# Side-chain replacements in a minibinder against a Paenibacillus OsmC family protein

The target is an OsmC family protein from Paenibacillus.

Target sequence: MQVTVKRMEPHRQVGNVRSQCIAIVQEDEQEVGVRSEELWLMALASGVGAEMERYAEERGWALSALQIEAQDERNDEGAIMDIKLYVTAEGLTAPQRGEMFGAVRPRCRLLRAVHPNLEIYFADRLVQD

Starting binder sequence: MSKRERKRMIKKIKRYLEFVFEAIKGESEKEKEEILTSALVYIAVYFKVPLEFAEALAKEVAQ

Folding the sequences together gives this model.
Amino acid sequence: MQVTVKRMEPHRQVGNVRSQCIAIVQEDEQEVGVRSEELWLMALASGVGAEMERYAEERGWALSALQIEAQDERNDEGAIMDIKLYVTAEGLTAPQRGEMFGAVRPRCRLLRAVHPNLEIYFADRLVQD
Amino acid sequence: MSKRERKRMIKKIKRYLEFVFEAIKGESEKEKEEILTSALVYIAVYFKVPLEFAEALAKEVAQ
Repeated sequence: MQVTVKRMEPHRQVGNVRSQCIAIVQEDEQEVGVRSEELWLMALASGVGAEMERYAEERGWALSALQIEAQDERNDEGAIMDIKLYVTAEGLTAPQRGEMFGAVRPRCRLLRAVHPNLEIYFADRLVQD
Repeated sequence: MSKRERKRMIKKIKRYLEFVFEAIKGESEKEKEEILTSALVYIAVYFKVPLEFAEALAKEVAQ
């Protein structure tokens, strides 16, 4: 797989893959576009979600809704120390959710590419009625 | 598994449990039970330890 990123002007980029493009910005969170770290977190969350869906399907579990919020935590130097994945997985029991988290973690290729010193935490996020 | 690997595994499990206990502060007792149950099963599956082992570590961290 090949992607390109082209600098269009100071602190502004366009990422391309096939016929898709994404505006990327580096300095101002309020401008149109996403930051590179945001793209990275979205890739991790999306990869985890795909594996969770596959696992539930393999088990015959009715996963009625799935949402993942990925959050990084940084030290005083700005280095990422851990990633928290907050998971809402409707239609599963608590033991089923724990089983799914444990089975998916070693399967997700994007998580396997993360440096082993970076902590990955799964957190249940229950739906409020 | 070596003694050093086991110590490292236990430290990781305890750090995760500390995160879980902090994250559930302010939730109802029912919600705390739900979240802790999924966390303990996750530990057992991912670290390949008996559920009872994860439960014992959770009791240690909860003190």

All structures and binding outcomes described here are computed predictions, not measurements.

## Y to A at position 42

Our calculations indicate that Y to A at position 42 strongly disfavors complex formation. In the binder's second helix, Y42 lies against the target's G98, F101, G102, R105 and F122, whereas alanine reaches only G98. Glycines leave room on a helix surface, and a large ring probably fills that room as a methyl group cannot. The starting design remains the parent.

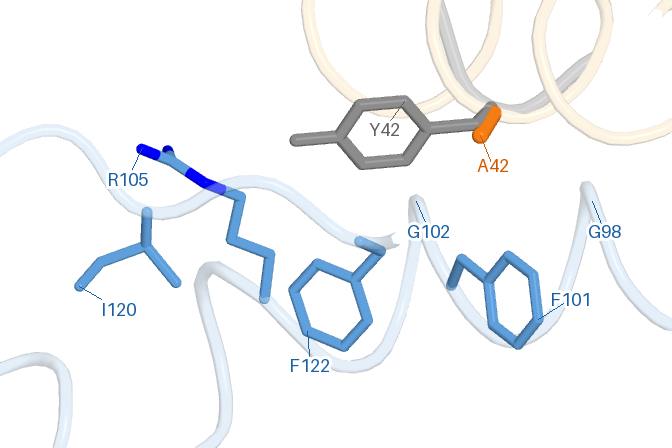
Y to A at position 42 near target G98, F101, G102, R105 and F122, with the old side chain gray, the new one orange and target residues blue. Dashes in these pictures mark polar contacts in a single prediction; only those that persist from model to model count as bonds in the text.

## Y to F at position 46 and A to P at position 54

Once these replacements are made, the binder is predicted to bind far more loosely, and the parent stays. The binder's Y46 touches target R105 and P106 and hydrogen-bonds to R105, but the mutant cannot be placed reliably. Phenylalanine lacks the hydroxyl, while proline may disrupt the third helix, where A54 has no steady target contact. Either could be responsible.

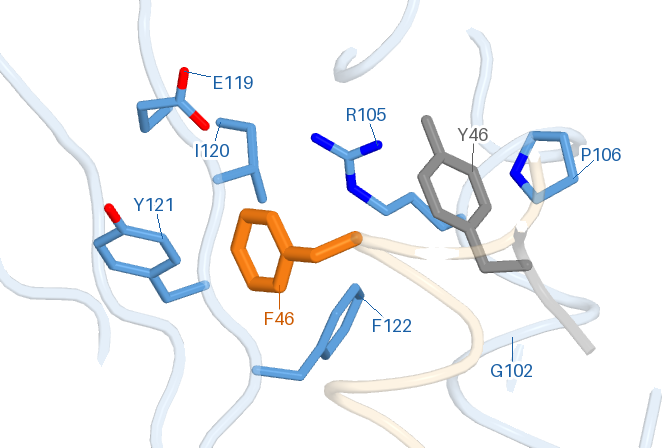
Y to F at position 46, overlaid on the parent's pose, with target G102, R105 and P106.

## Y to Q at position 16

With Y to Q at position 16, predicted affinity rises, and this mutant becomes the parent. From the first helix, both residues rest on target Y121 and hydrogen-bond to the backbone of target F122. Nearby, binder R15 and F19 gain contact with target Y121 and F122 respectively, while binder V45 loses target E99. The slimmer glutamine may keep the bond while letting its neighbors settle closer.

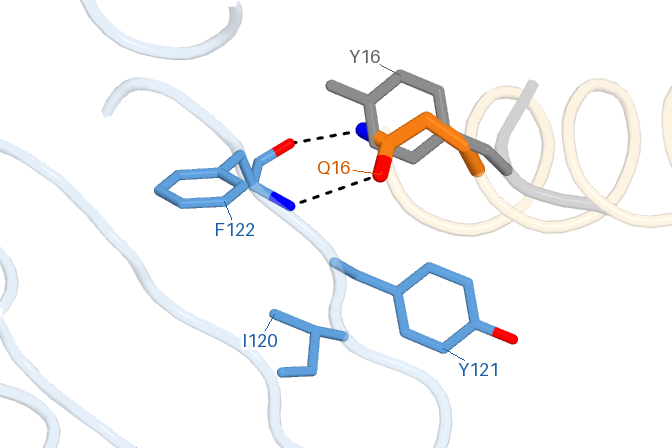
Y to Q at position 16, with target I120, Y121 and F122.

## Q to D at position 16

As for Q to D at position 16, modelled binding suffers badly, so glutamine stays. No dependable bound arrangement emerges. Aspartate is shorter, charged and has no side-chain hydrogen to donate, so it probably cannot reproduce glutamine's bond to the backbone of target F122.

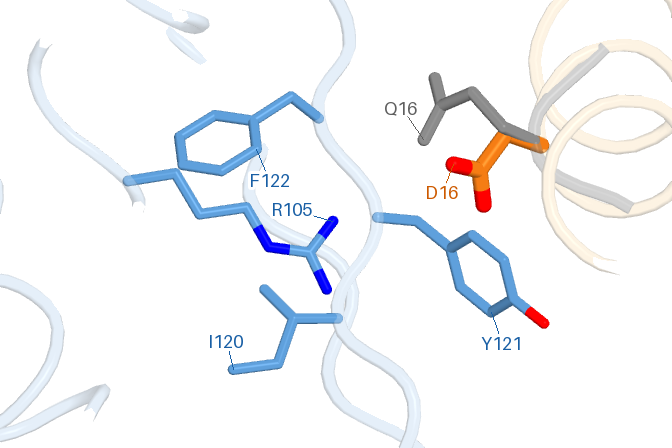
Q to D at position 16, overlaid on the parent's pose, with target R105, Y121 and F122.

## F to E at position 19

Our calculations indicate that F to E at position 19 heavily disfavors the complex, and the parent is kept. The binder's F19 spreads over target K84, Y86, Y121, F122 and A123, on two strands. The mutant finds no convincing position, plausibly because a carboxylate is costly to bury on this partly aromatic surface.

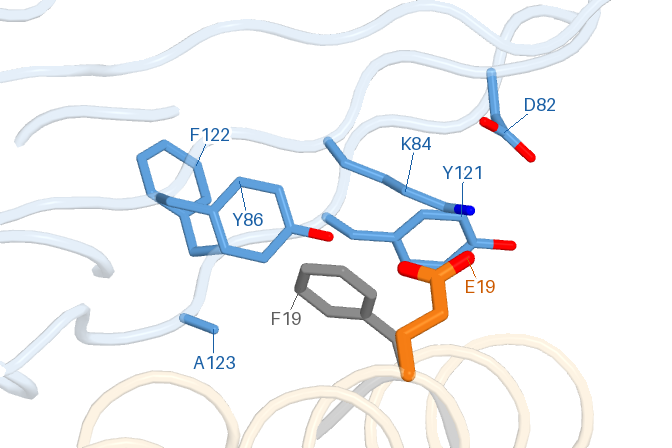
F to E at position 19, overlaid on the parent's pose, with target K84, Y86, Y121 and A123.

## S to W at position 38 and Y to K at position 42

Once this pair is introduced, the binder is expected to hold the target much more loosely, and neither replacement is kept. In the parent, S38 touches target A94 and hydrogen-bonds to target D124, while Y42 covers the glycine patch and bonds to target R105. The mutant's placement is uncertain. Tryptophan may crowd a small site and lysine may repel R105, but their effects cannot be separated.

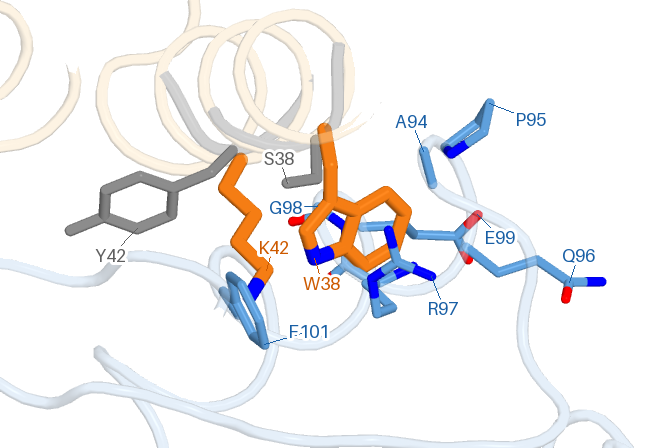
S to W at position 38 and Y to K at position 42, overlaid on the parent's pose, with target A94, R97, G98 and F101.

## Q to S at position 16 and E to I at position 34

With these two replacements, computed affinity falls sharply, so the parent stands. The model gives no trustworthy complex. Serine may be too short to reach the backbone of target F122, and isoleucine cannot form the salt bridge that binder E34 makes with target R97.

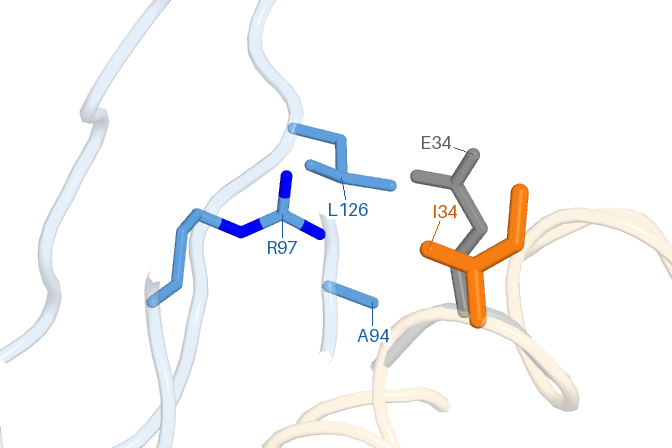
E to I at position 34, overlaid on the parent's pose, with target A94, R97 and L126.

## F to Y at position 19

In the case of F to Y at position 19, predicted binding suffers, and phenylalanine stays. Tyrosine gains a hydrogen bond to target D82, which also pairs with binder R15. However, the ring keeps only target K84 and Y121, losing Y86, F122 and A123. The new polar contacts apparently do not repay the cost of accommodating a hydroxyl.

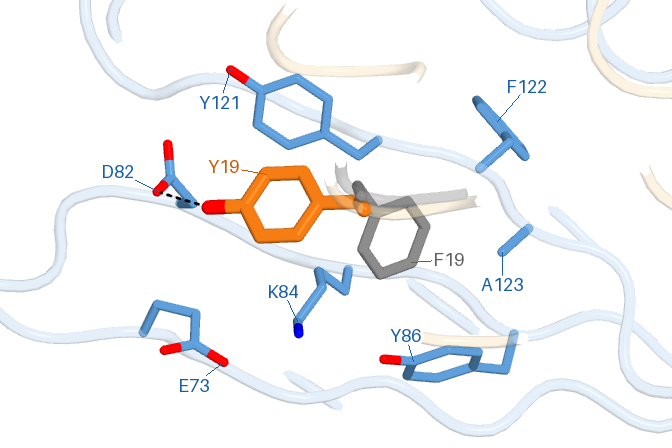
F to Y at position 19, with target D82, K84, Y86 and Y121.

## E to K at position 27 and E to Q at position 31

Our calculations indicate that these replacements together favor complex formation, making this mutant the parent. In the binder's loop, E27 has no steady partner and K27 only grazes target Q128. In the second helix, Q31 leans on target L126 just as E31 does. The contacts explain little, though shedding negative charge may suit a site that includes the target's acidic D124.

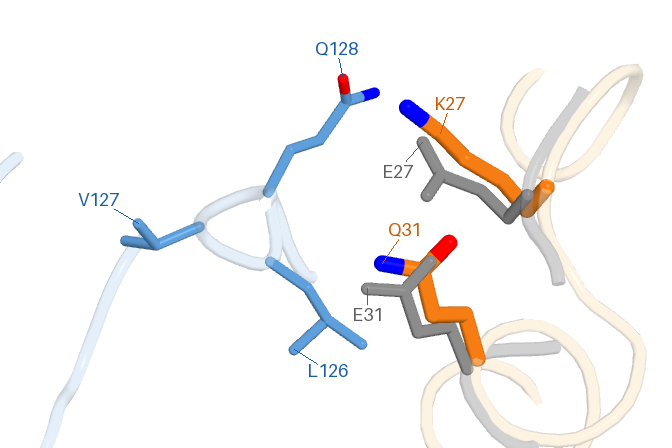
E to K at position 27 and E to Q at position 31, with target L126, V127 and Q128.

## F to R at position 19 and Y to K at position 46

Once both replacements are in place, the binder is predicted to bind far more weakly, and the mutant is dropped. It has no well-defined docking position. Arginine removes the phenyl ring from the target's strands, and lysine brings positive charge to where tyrosine bonds with target R105. Both may contribute.

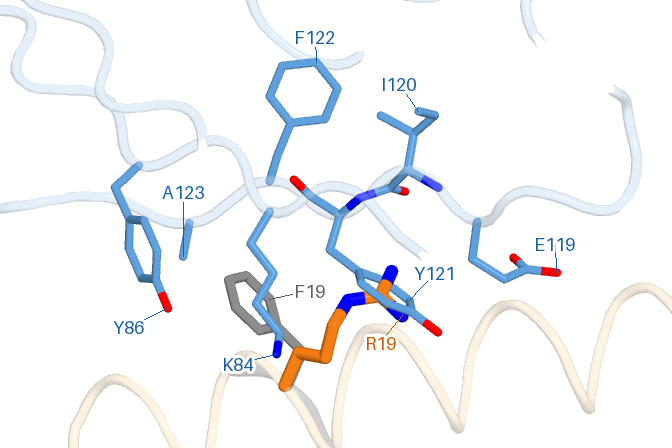
F to R at position 19, overlaid on the parent's pose, with target K84, Y86, Y121 and A123.

## R to S at position 15 and I to Q at position 24

With this pair in the first helix, predicted affinity rises, and both pass into the parent. Serine gives up arginine's salt bridge to target E119 but still touches target Y121, so that bridge appears dispensable. Position 24 has no lasting target contact before or after. Binder A23 now meets target Y86 and binder I35 leaves target D124, suggesting a small shift that cannot be assigned to either replacement alone.

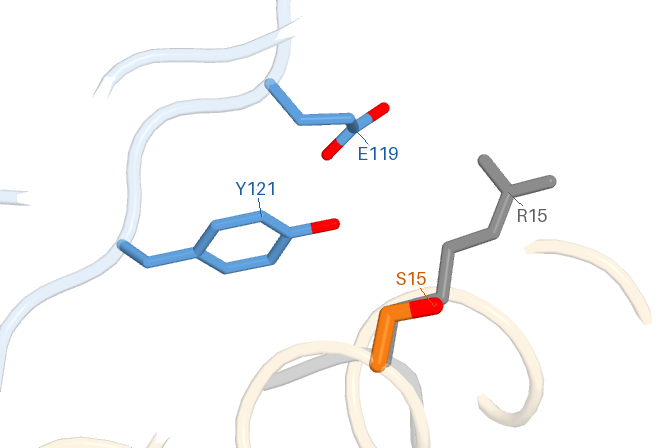
R to S at position 15, with target E119 and Y121.

## G to S at position 26 and I to L at position 35

As for these replacements, modelled binding suffers, and the parent is unchanged. Leucine keeps isoleucine's contact with target L126 and adds D124, but serine loses glycine's faint touch on target Q128, and binder A23 parts from target Y86. The loop may need glycine's flexibility, or leucine's shape may nudge the helices.

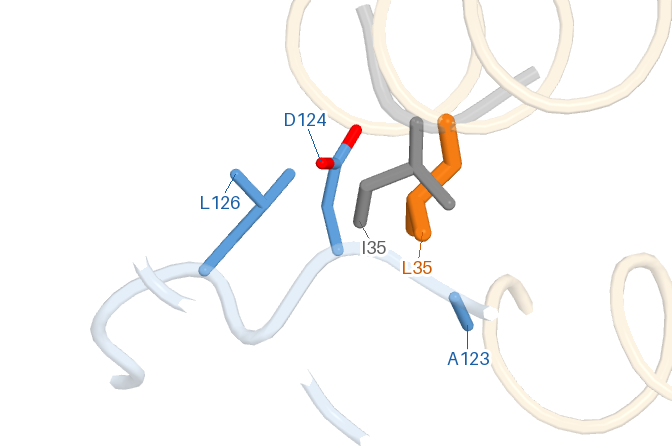
I to L at position 35, with target A123, D124 and L126.

## G to N at position 26 and Q to I at position 31

Our calculations indicate that this combination disfavors the complex, so it is set aside. Isoleucine still touches target L126 but lacks the hydrogen bond that the parent's Q31 now makes to the backbone of target V127. Binder A23 again loses target Y86. Both mutants lacking G26 fare worse, which suggests a role for the glycine without isolating it.

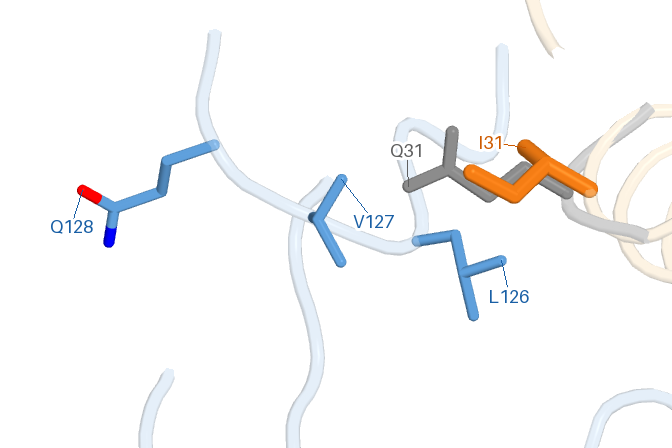
Q to I at position 31, with target L126, V127 and Q128.

## E to V at position 34

Once E to V at position 34 is introduced, the binder is expected to bind much more loosely, so glutamate stays. Valine trades the salt bridge with target R97 for nonpolar contact with target L126, and binder A23 loses target Y86. As a lone replacement, it points to the charge pair as an important anchor.

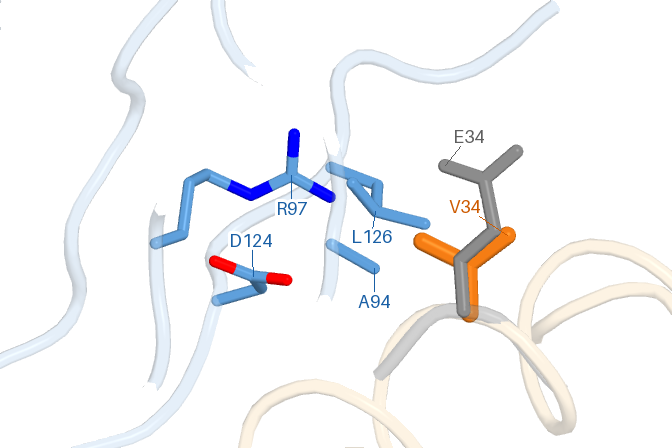
E to V at position 34, with target A94, R97, D124 and L126.

## Q to L at position 16 and F to G at position 19

With these replacements, computed affinity falls steeply, and the parent is retained. The model cannot settle on a binding mode. Leucine's side chain cannot hydrogen-bond to the backbone of target F122, while glycine removes the ring covering the strands and may loosen the first helix.

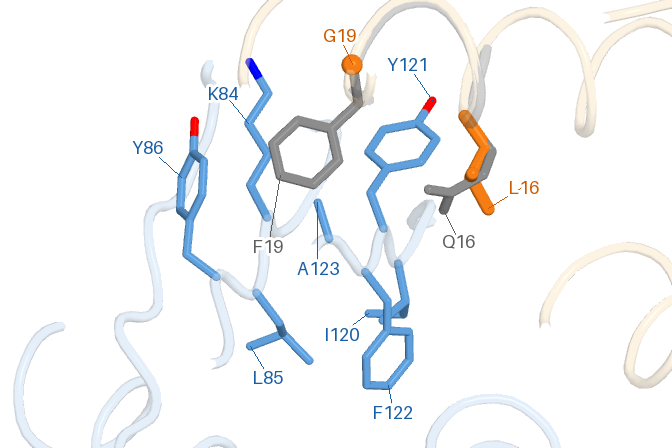
Q to L at position 16 and F to G at position 19, overlaid on the parent's pose, with target K84, Y86, Y121 and F122.

## S to R at position 15 and Q to N at position 16

For this pair, predicted binding suffers, and neither is carried forward. Arginine forms a salt bridge with target D82 and a hydrogen bond with target Y121, and asparagine keeps glutamine's contacts. Binder Y42 loses its hydrogen bond to target R105, but with several contacts gained elsewhere, the cause of the decline is unclear.

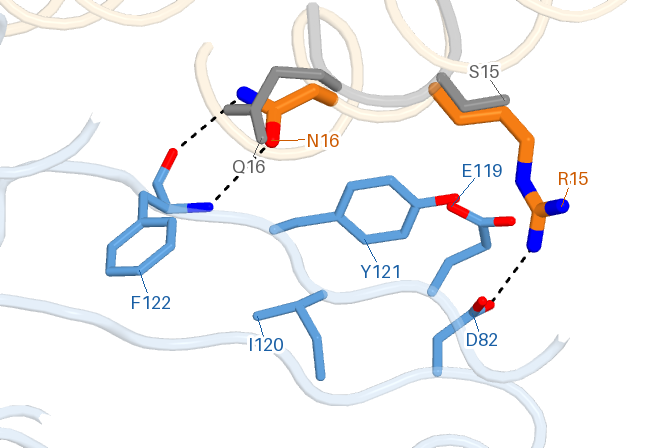
S to R at position 15 and Q to N at position 16, with target D82, E119, Y121 and F122.

## F to Y at position 19, with S15 in the parent

Our calculations indicate that F to Y at position 19 disfavors complex formation in this parent too, so phenylalanine stays. Tyrosine retains most of the ring's contacts and hydrogen-bonds to the backbone of target L85, but loses target Y86. Both tyrosine mutants give up Y86, which may matter more than the bond each gains.

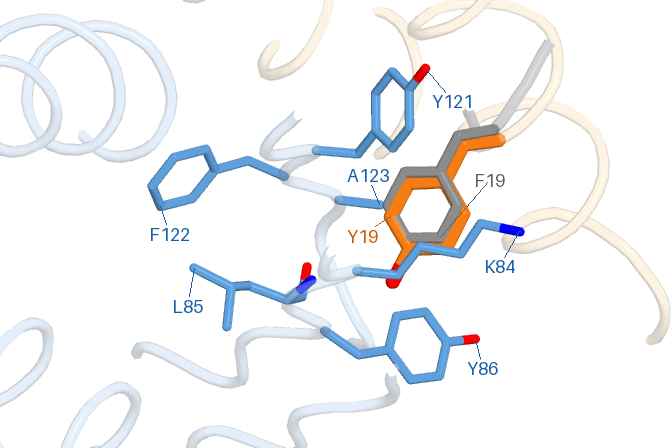
F to Y at position 19, with target K84, L85, Y86 and Y121.

## The final design and what the target wants

The best design carries R to S at position 15, Y to Q at 16, I to Q at 24, E to K at 27 and E to Q at 31. It is predicted to bind far better than the start, with a confidently modelled interface.

Final sequence: MSKRERKRMIKKIKSQLEFVFEAQKGKSEKQKEEILTSALVYIAVYFKVPLEFAEALAKEVAQ

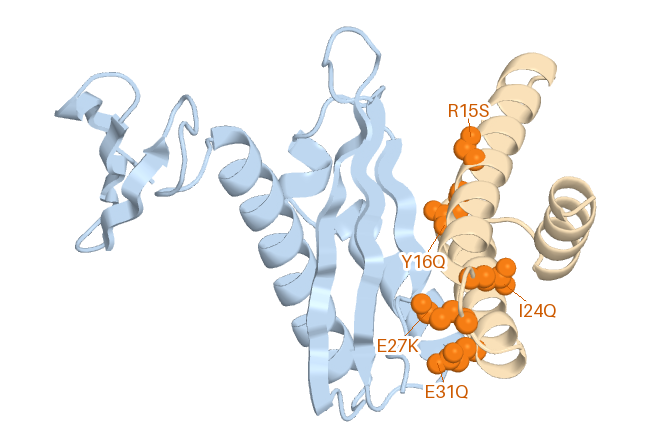
The whole final complex, with the target pale blue, the binder pale orange and side chains that differ from the start as orange spheres.

In the binder's first helix, the predictions favor glutamine at 16, bonding to the backbone of target F122, and phenylalanine at 19, lying across the strands that carry target Y86 and Y121. Serine suffices at 15. In the second helix, they favor glutamate at 34 opposite target R97 and tyrosine at 42 over target G98 and G102.

Paired replacements give less certain support for keeping binder G26, Q31 beside target L126 and V127, a small hydrogen-bonding S38 at target D124, and Y46 at target R105. The predictions argue against charge or an added hydroxyl at 19, aspartate at 16, a nonpolar residue at 34 and loss of the ring at 42.